# Editing a nanobody against a DUF6888 protein

## The starting design

The starting design is a nanobody (VHH) that sits across helix, loop and strand residues of a DUF6888 domain-containing protein from Nostocaceae. All structures and outcomes here are computed predictions, plausible but untested by experiment.

Target sequence: MMYFIPVHTALVFMYPHPNIPTQEQALKFFLVCVDLSNLLLTIELVRLDARTNQIYILASKDIEILIYPNGYVRIL

Starting nanobody: QLQLVESGGGLVQAGGSMRLSCAASGSTISAYMGWHRQAPGKQRELVAAIIDDKIIYDDSVKGRFTISRDNTKNTVYLQMNSLKVEDTAVYYCARKWKLIESEIYWGQGTQVTVSS

Computed backbone of the complex, before any changes:
Amino acid sequence: MMYFIPVHTALVFMYPHPNIPTQEQALKFFLVCVDLSNLLLTIELVRLDARTNQIYILASKDIEILIYPNGYVRIL
Amino acid sequence: QLQLVESGGGLVQAGGSMRLSCAASGSTISAYMGWHRQAPGKQRELVAAIIDDKIIYDDSVKGRFTISRDNTKNTVYLQMNSLKVEDTAVYYCARKWKLIESEIYWGQGTQVTVSS
């Protein structure tokens, strides 16, 4: 039997996935993508930086957007 | 609500030039000021935009079109040079107060027709 199945729920909650956005980040990411798509801007790259937990978005070759873990959006 | 007035469209010969204007009501400067176009039977597409202090162009118009703004008149312009038949479309201006989490406002469109 897999060791983590009886402790499975506790292990999932005790070892959060470090490359998962926060709830506020995920909401902001969705809203940003909707806004960019409504303007017909292309979303070219999305990454989550594991060290800072910031979301990076490159749109229409030149528009760079950061989303911080608390949901703050910065346009570079 | 924000009102947008487009002007400057019409008929022009291929190789010619035309300038579009889009004036917004009020004095508030938008973070997004863009031109989009829709040719018959095609989906609307981005042409050029000013996003805060950055300017972007669709590849099909780079070097031929120039977007600019006059914030004292709350107006954005599209100077179109070296026009081609494939530039024929209804041109729409678009504004957003902020790039993110604000409403988009569209003009009613102005026809640009480029004849060969």

Numbering runs sequentially along each chain, without an antibody scheme. Residues belong to the binder unless marked as the target's.

CDR3 lies along the target's helix. Lys96 forms a salt bridge with target Asp35, Glu101 forms another with target Lys28, and Ile100 rests against target Val32 and Asp35. Tyr32 of CDR1, framework His36 and Ile104 of CDR3 gather around target Leu39. CDR2 faces the strands, where Ile51, Lys54 and Ile56 meet target Ile63. Each new design is made from, and compared with, the best so far, called the working design.

## Design 1: Tyr32His

Tyr32His, in CDR1, is predicted to bind worse. Tyrosine lies against target Leu39, whereas histidine leaves it and only grazes target Ile75. A smaller, more polar ring probably covers the leucine less well, and contacts gained elsewhere do not compensate. Tyr32 stays.

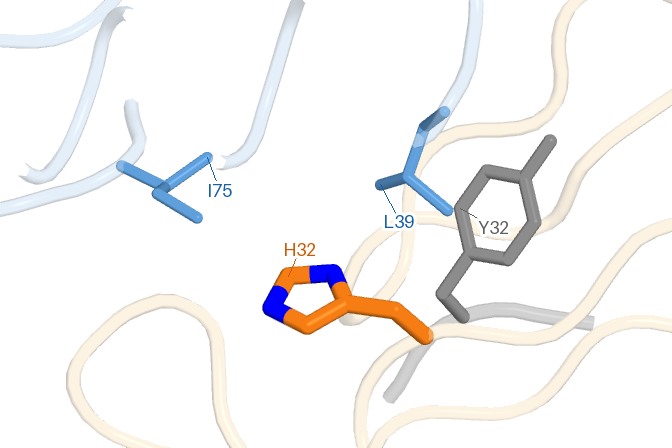
Tyr32His near target Leu39 and Ile75, with the old side chain gray, the new one orange and target residues blue. Here and below, any dashes link polar atoms that lie close in one sampled model; a bond that most other predictions lack is treated as absent in the text.

## Design 2: Asp52Ile and Glu103Pro

Computed binding goes up with Asp52Ile in CDR2 and Glu103Pro in CDR3. Asp52 has no lasting partner, but isoleucine reaches target Ile75, pairing two hydrophobic side chains. Neighboring Ile51 also gains target Leu41. Position 103 makes no steady contact before or after, though proline may stiffen the loop. Either edit could contribute, and both enter the working design.

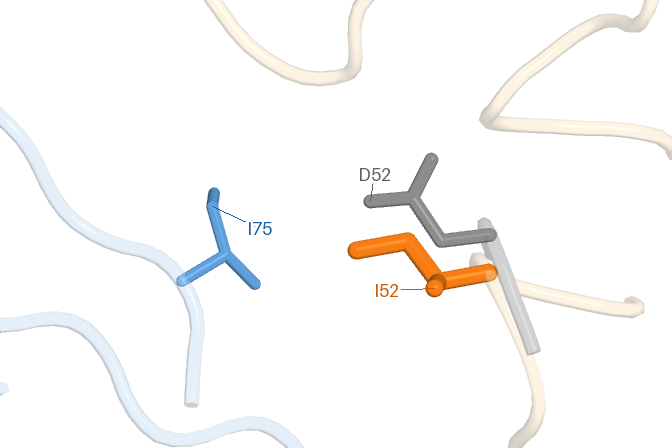
Asp52Ile beside target Ile75.

## Design 3: Glu101Leu

Glu101Leu, in CDR3, is expected to reduce affinity. Leucine keeps the backbone hydrogen bond to target Asp35 and touches target Lys28 and Leu31, but cannot form glutamate's salt bridge with that lysine. The added nonpolar contact seems a poor trade for the charge pair, so the edit is dropped.

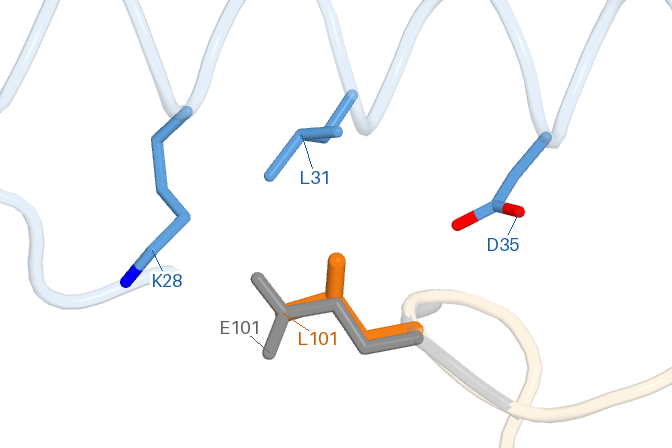
Glu101Leu with target Lys28, Leu31 and Asp35.

## Design 4: Leu99Pro and Ile100Trp

With Leu99Pro and Ile100Trp in CDR3, predicted affinity is far lower. Tryptophan retains target Val32 and Asp35 and extends to target Ile65, Val73 and Ile75. Meanwhile, positions 99 and 52 lose target Ile75, and Glu101 loses its salt bridge. The bulky ring may displace its neighbors, or proline may distort the loop. Neither edit is kept.

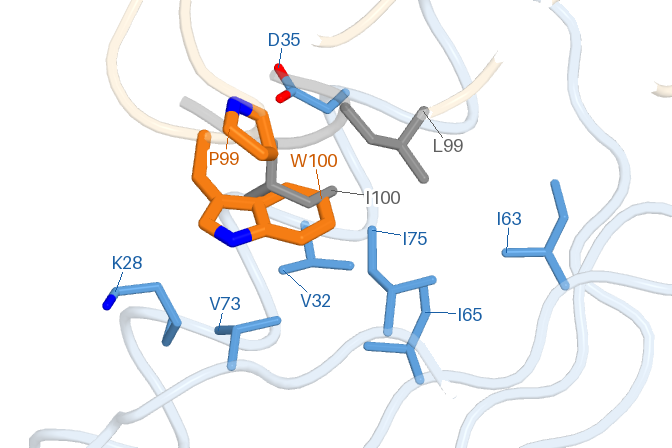
Leu99Pro and Ile100Trp amid target residues including Val32, Asp35, Ile65, Val73 and Ile75.

## Design 5: Ile52Asp and Ile100Leu

Ile52Asp, a reversion, is computed to be unfavorable together with Ile100Leu. Leu100 adds target Val73, but Asp52 gives up target Ile75, and His36 parts from target Leu39 and Leu40. Lost hydrophobic contact is a plausible cause, although the edits cannot be separated. The working design is unchanged.

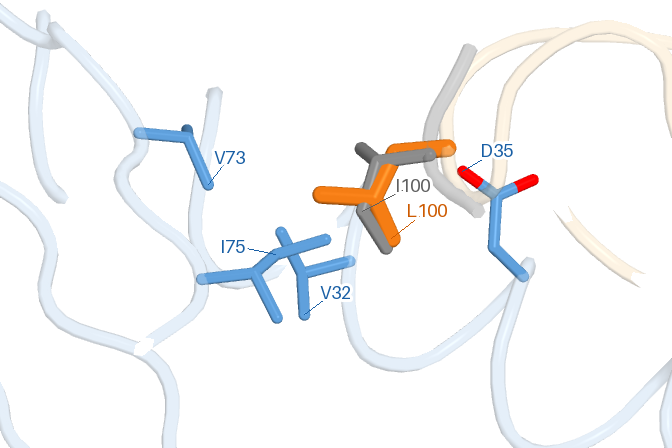
Ile100Leu with target Val32, Asp35, Val73 and Ile75.

## Design 6: Ile100Leu and Ile104Thr

The CDR3 pair Ile100Leu and Ile104Thr is predicted to bind worse. The nanobody shifts, bringing Leu100 against target Lys28, Leu31 and Val32. Threonine keeps target Leu39 but loses target Asn38, which Ile104 reaches in the working design. His36 loses its contacts in both Leu100 designs, hinting that leucine changes how the framework sits. Both edits are discarded.

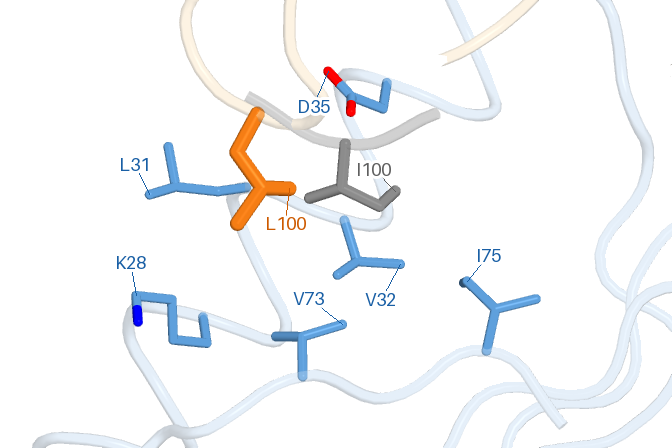
Ile100Leu with target Lys28, Leu31, Val32, Asp35, Val73 and Ile75.

## Design 7: Glu101Tyr

Computed binding goes down with Glu101Tyr. Like leucine, tyrosine leans on target Lys28 and Leu31 and preserves the backbone hydrogen bond while forfeiting the salt bridge. An aromatic surface apparently cannot replace the negative charge, and Glu101 remains.

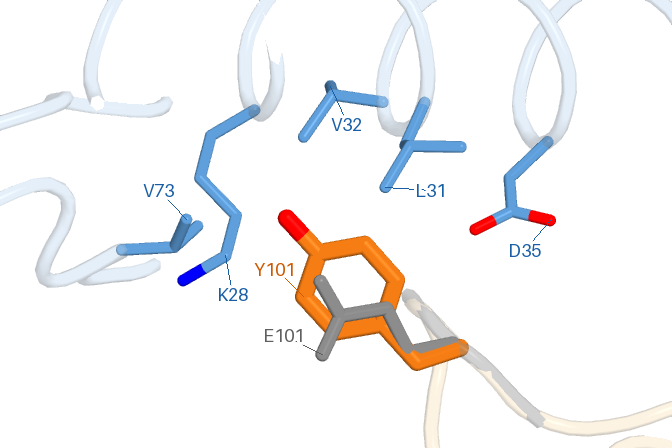
Glu101Tyr with target Lys28, Leu31, Val32, Asp35 and Val73.

## Design 8: Tyr32Leu and Ile100His

Together, Tyr32Leu and Ile100His are expected to reduce affinity sharply. Leu32 still meets target Leu39, and His100 spreads over target Lys28, Leu31, Val32 and Val73. However, Lys54 loses target Ile63, Lys96 loses target Leu39, and framework Asp59 loses its salt bridge to target Lys61. More contact at one position need not improve the whole interface. Neither edit carries forward.

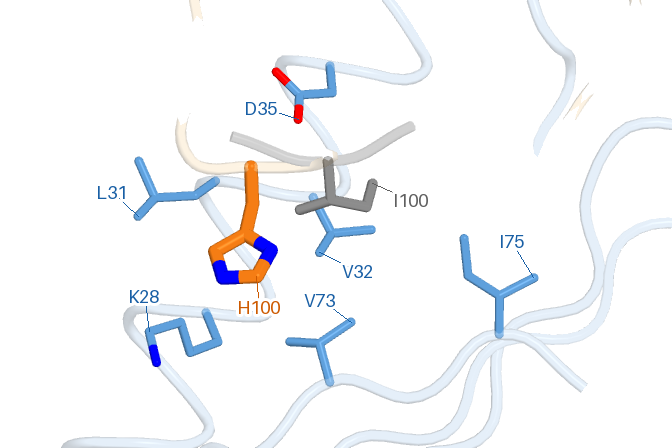
Ile100His among target Lys28, Leu31, Val32, Asp35, Val73 and Ile75.

## Design 9: Tyr32Met

Predicted affinity is lower for Tyr32Met. Methionine touches target Leu39 as tyrosine does, and His36 even gains a hydrogen bond to that residue's backbone, so the contacts do not explain the result. Tyrosine's broad, rigid ring may fit better than a flexible chain, and it is retained.

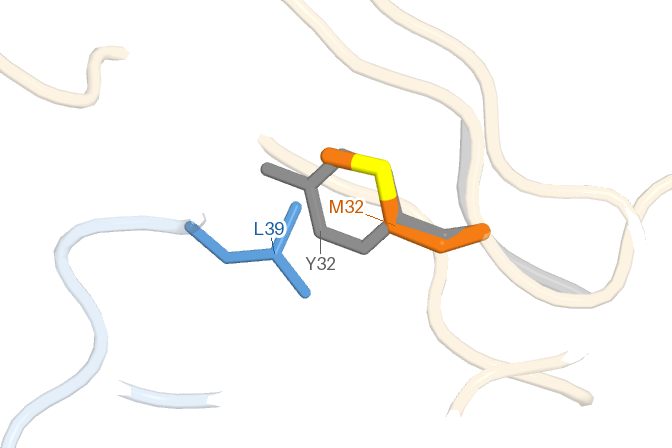
Tyr32Met beside target Leu39.

## Design 10: Glu101Asn

Glu101Asn is computed to be unfavorable. The shorter, neutral asparagine keeps only the backbone hydrogen bond to target Asp35 and loses target Lys28 altogether. Polarity alone seems insufficient here, so the working design keeps glutamate.

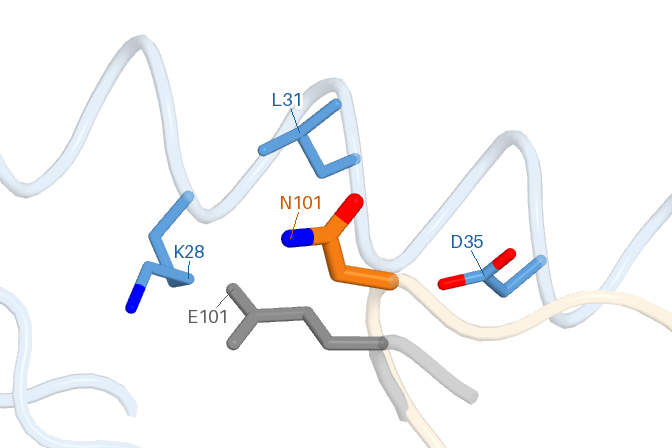
Glu101Asn near target Lys28, Leu31 and Asp35.

## Design 11: Lys54Arg and Glu101Gln

The design combining Lys54Arg in CDR2 with Glu101Gln is predicted to bind worse. Arginine trades a hydrogen bond to the backbone of target Asp62 for a salt bridge with its side chain. Glutamine, close to glutamate in size but uncharged, leaves target Lys28 for target Leu31. This fits the other edits at 101, though arginine may share responsibility. Both are set aside.

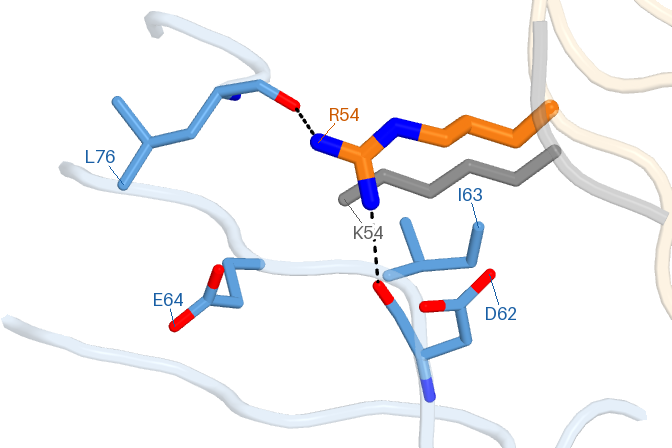
Lys54Arg with target Asp62, Ile63, Glu64 and Leu76.

## Design 12: Ile100Gly

Ile100Gly is expected to enhance affinity. The side-chain contacts with target Val32 and Asp35 vanish, and glycine takes over from Glu101 in making a backbone hydrogen bond to that aspartate. Tyr32 gains target Leu41, Ile51 gains target Ile75, and Lys96 exchanges target Leu39 for added contact with target Asp35, while Asp59 loses its salt bridge.

Glycine has no side chain and allows unusual backbone angles, which probably lets the loop settle against the helix. It joins the working design.

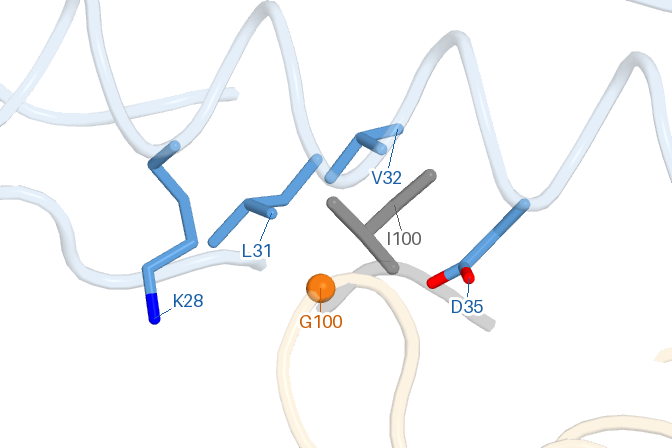
Ile100Gly with target Lys28, Leu31, Val32 and Asp35, the old binder overlaid on the new pose.

## Design 13: Ile51Val and Ile104Thr

Computed binding is about the same after Ile51Val and Ile104Thr. In CDR2, the shorter valine holds target Ile63 but loses target Ile75. In CDR3, threonine loses target Asn38 and only brushes target Leu39. These positions appear to tolerate trimming, but both isoleucines stay.

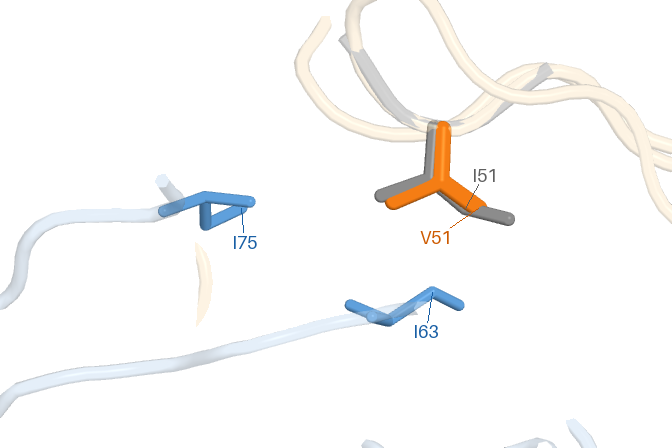
Ile51Val with target Ile63 and Ile75.

## Design 14: Ser102Gly

Predicted affinity is higher with Ser102Gly in CDR3. Serine has no stable contact, glycine scarcely reaches target Asp35, and Glu101 loses its salt bridge, so the contacts do not account for the gain. A second glycine may relieve strain in the loop. The edit is adopted, and it suggests that the bridge can be outweighed.

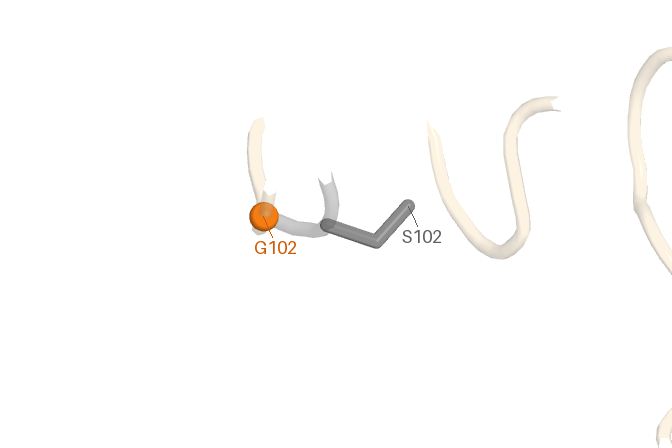
Ser102Gly, with no target residue near enough to draw.

## Design 15: Tyr32Leu and Gly100Met

Tyr32Leu with Gly100Met is computed to be strongly unfavorable. Leu32 keeps target Leu39 but swaps target Leu41 for Asp35. Methionine touches target Lys28, Leu31, Val32 and Val73, yet lacks the backbone hydrogen bond that Gly100 now makes to that lysine. Lys54 also loses target Asp62 and Ile63. Bulk at 100 may unseat the loop, though losing Tyr32 could matter too. Neither edit is kept.

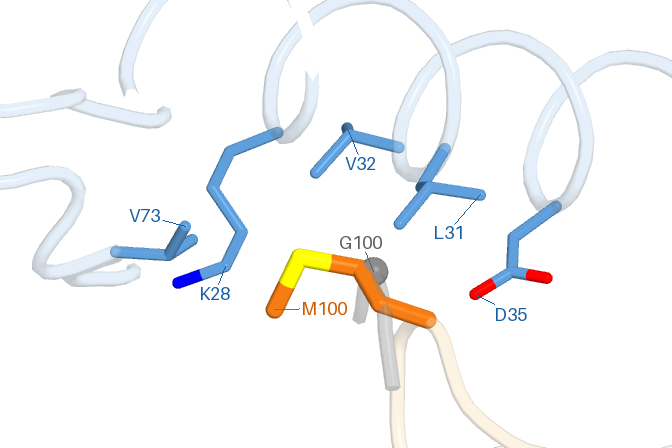
Gly100Met among target Lys28, Leu31, Val32, Asp35 and Val73.

## Design 16: Lys98Ala

Lys98Ala, in CDR3, leaves predicted affinity essentially unchanged. Lysine and alanine both merely skim target Asp35, suggesting that this positive charge contributes little. The working design retains Lys98.

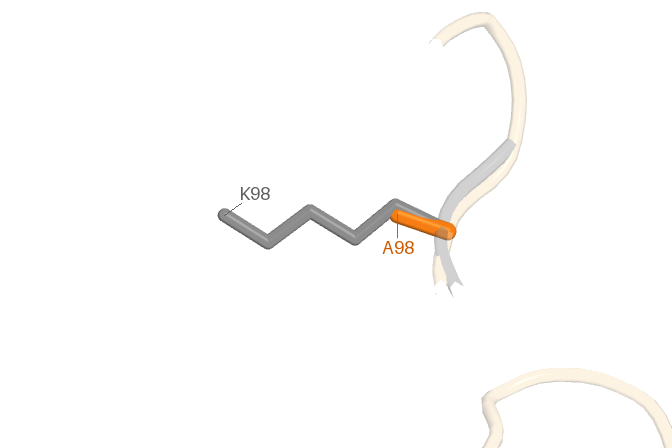
Lys98Ala, with no target residue within drawing range.

## Design 17: Lys96Asn

Computed binding goes down steeply with Lys96Asn in CDR3. Lysine lies against target Asp35 and forms a salt bridge with it, while asparagine makes no lasting contact. Gly100 also loses its hydrogen bond to target Lys28, and His36 loses target Leu40. The length and charge of Lys96 probably anchor the loop, and it stays.

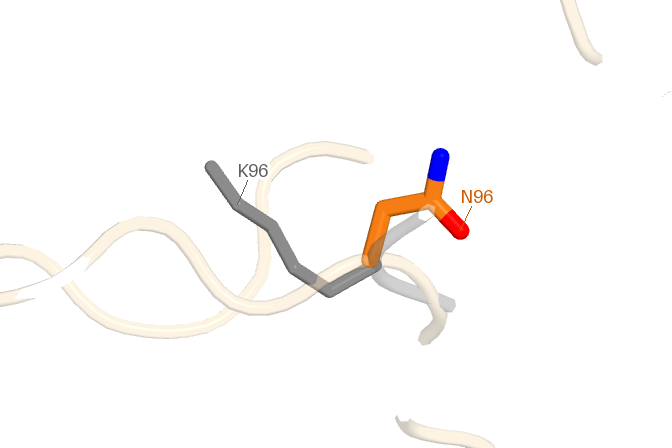
Lys96Asn, with the old binder overlaid on the new pose and no target residue close enough to show.

## Design 18: Trp97Pro and Leu99Phe

With Trp97Pro and Leu99Phe in CDR3, the nanobody is predicted to bind better. Leu99 by now touches target Val32, Leu36, Ile65 and Ile75. Phenylalanine keeps target Leu36 and Ile75 and exchanges the others for target Asp35 and Leu39. Its ring may suit this largely hydrophobic surface between helix and strand. Position 97 has no steady contact either way, but proline could shape the loop, so neither edit earns sole credit. Both carry forward.

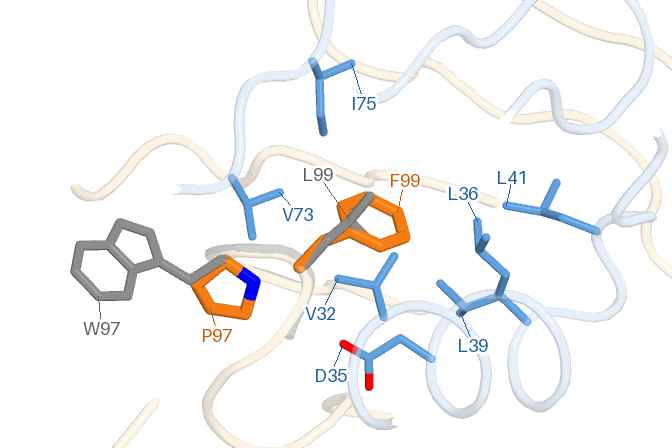
Trp97Pro and Leu99Phe with target residues including Asp35, Leu36, Leu39 and Ile75.

## Design 19: Gly100Asn

Gly100Asn is expected to reduce affinity. Asparagine touches target Lys28 and Val73 and keeps the backbone hydrogen bond to target Asp35, but loses the one to the lysine. Even a modest side chain seems to hinder the backbone's approach, so glycine remains.

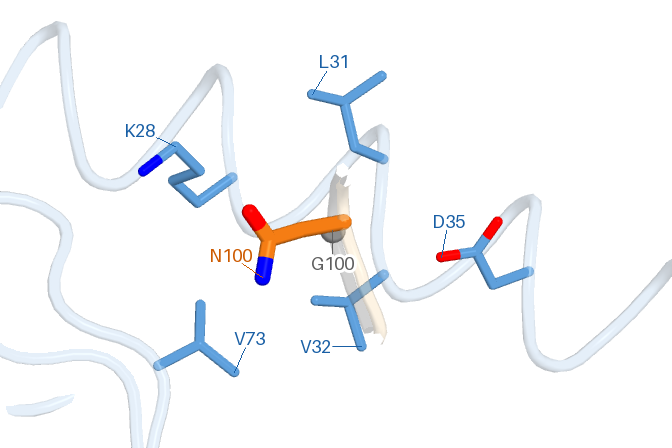
Gly100Asn with target Lys28, Leu31, Val32, Asp35 and Val73.

## The final design

Design 18 is the best overall and is predicted to bind far better than the start, with a confidently modelled interface. It carries Asp52Ile, Trp97Pro, Leu99Phe, Ile100Gly, Ser102Gly and Glu103Pro.

Final nanobody: QLQLVESGGGLVQAGGSMRLSCAASGSTISAYMGWHRQAPGKQRELVAAIIIDKIIYDDSVKGRFTISRDNTKNTVYLQMNSLKVEDTAVYYCARKPKFGEGPIYWGQGTQVTVSS

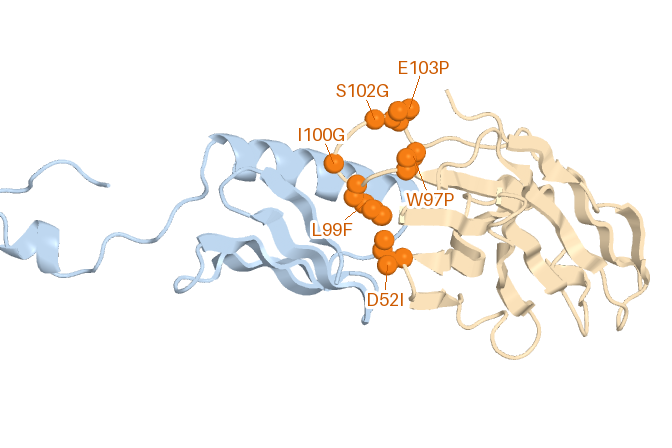
The final complex, with the target pale blue, the binder pale orange and side chains that differ from the start as orange spheres.

## What this target wants from a binder

The predictions favor complementary charges along the helix. The clearest case is a long, positive side chain at 96 facing target Asp35. Glutamate is preferred at 101 over every neutral replacement tried, and its salt bridge to target Lys28 is present again in the final model.

They also favor hydrophobic cover nearby: Tyr32 on target Leu39 and Leu41, Phe99 on target Leu36, Leu39 and Ile75, and Ile52 on target Ile75, although the last two are tested only alongside other edits. His36, Arg44, Ile51, Lys54 and Ile104 complete the interface.

Within CDR3, the predictions favor glycine at 102 and at 100, where the backbone itself bonds to the helix. They argue against adding a side chain at 100, removing the charge at 96 or 101, or replacing Tyr32 with a smaller residue, even when the edit brings new contacts.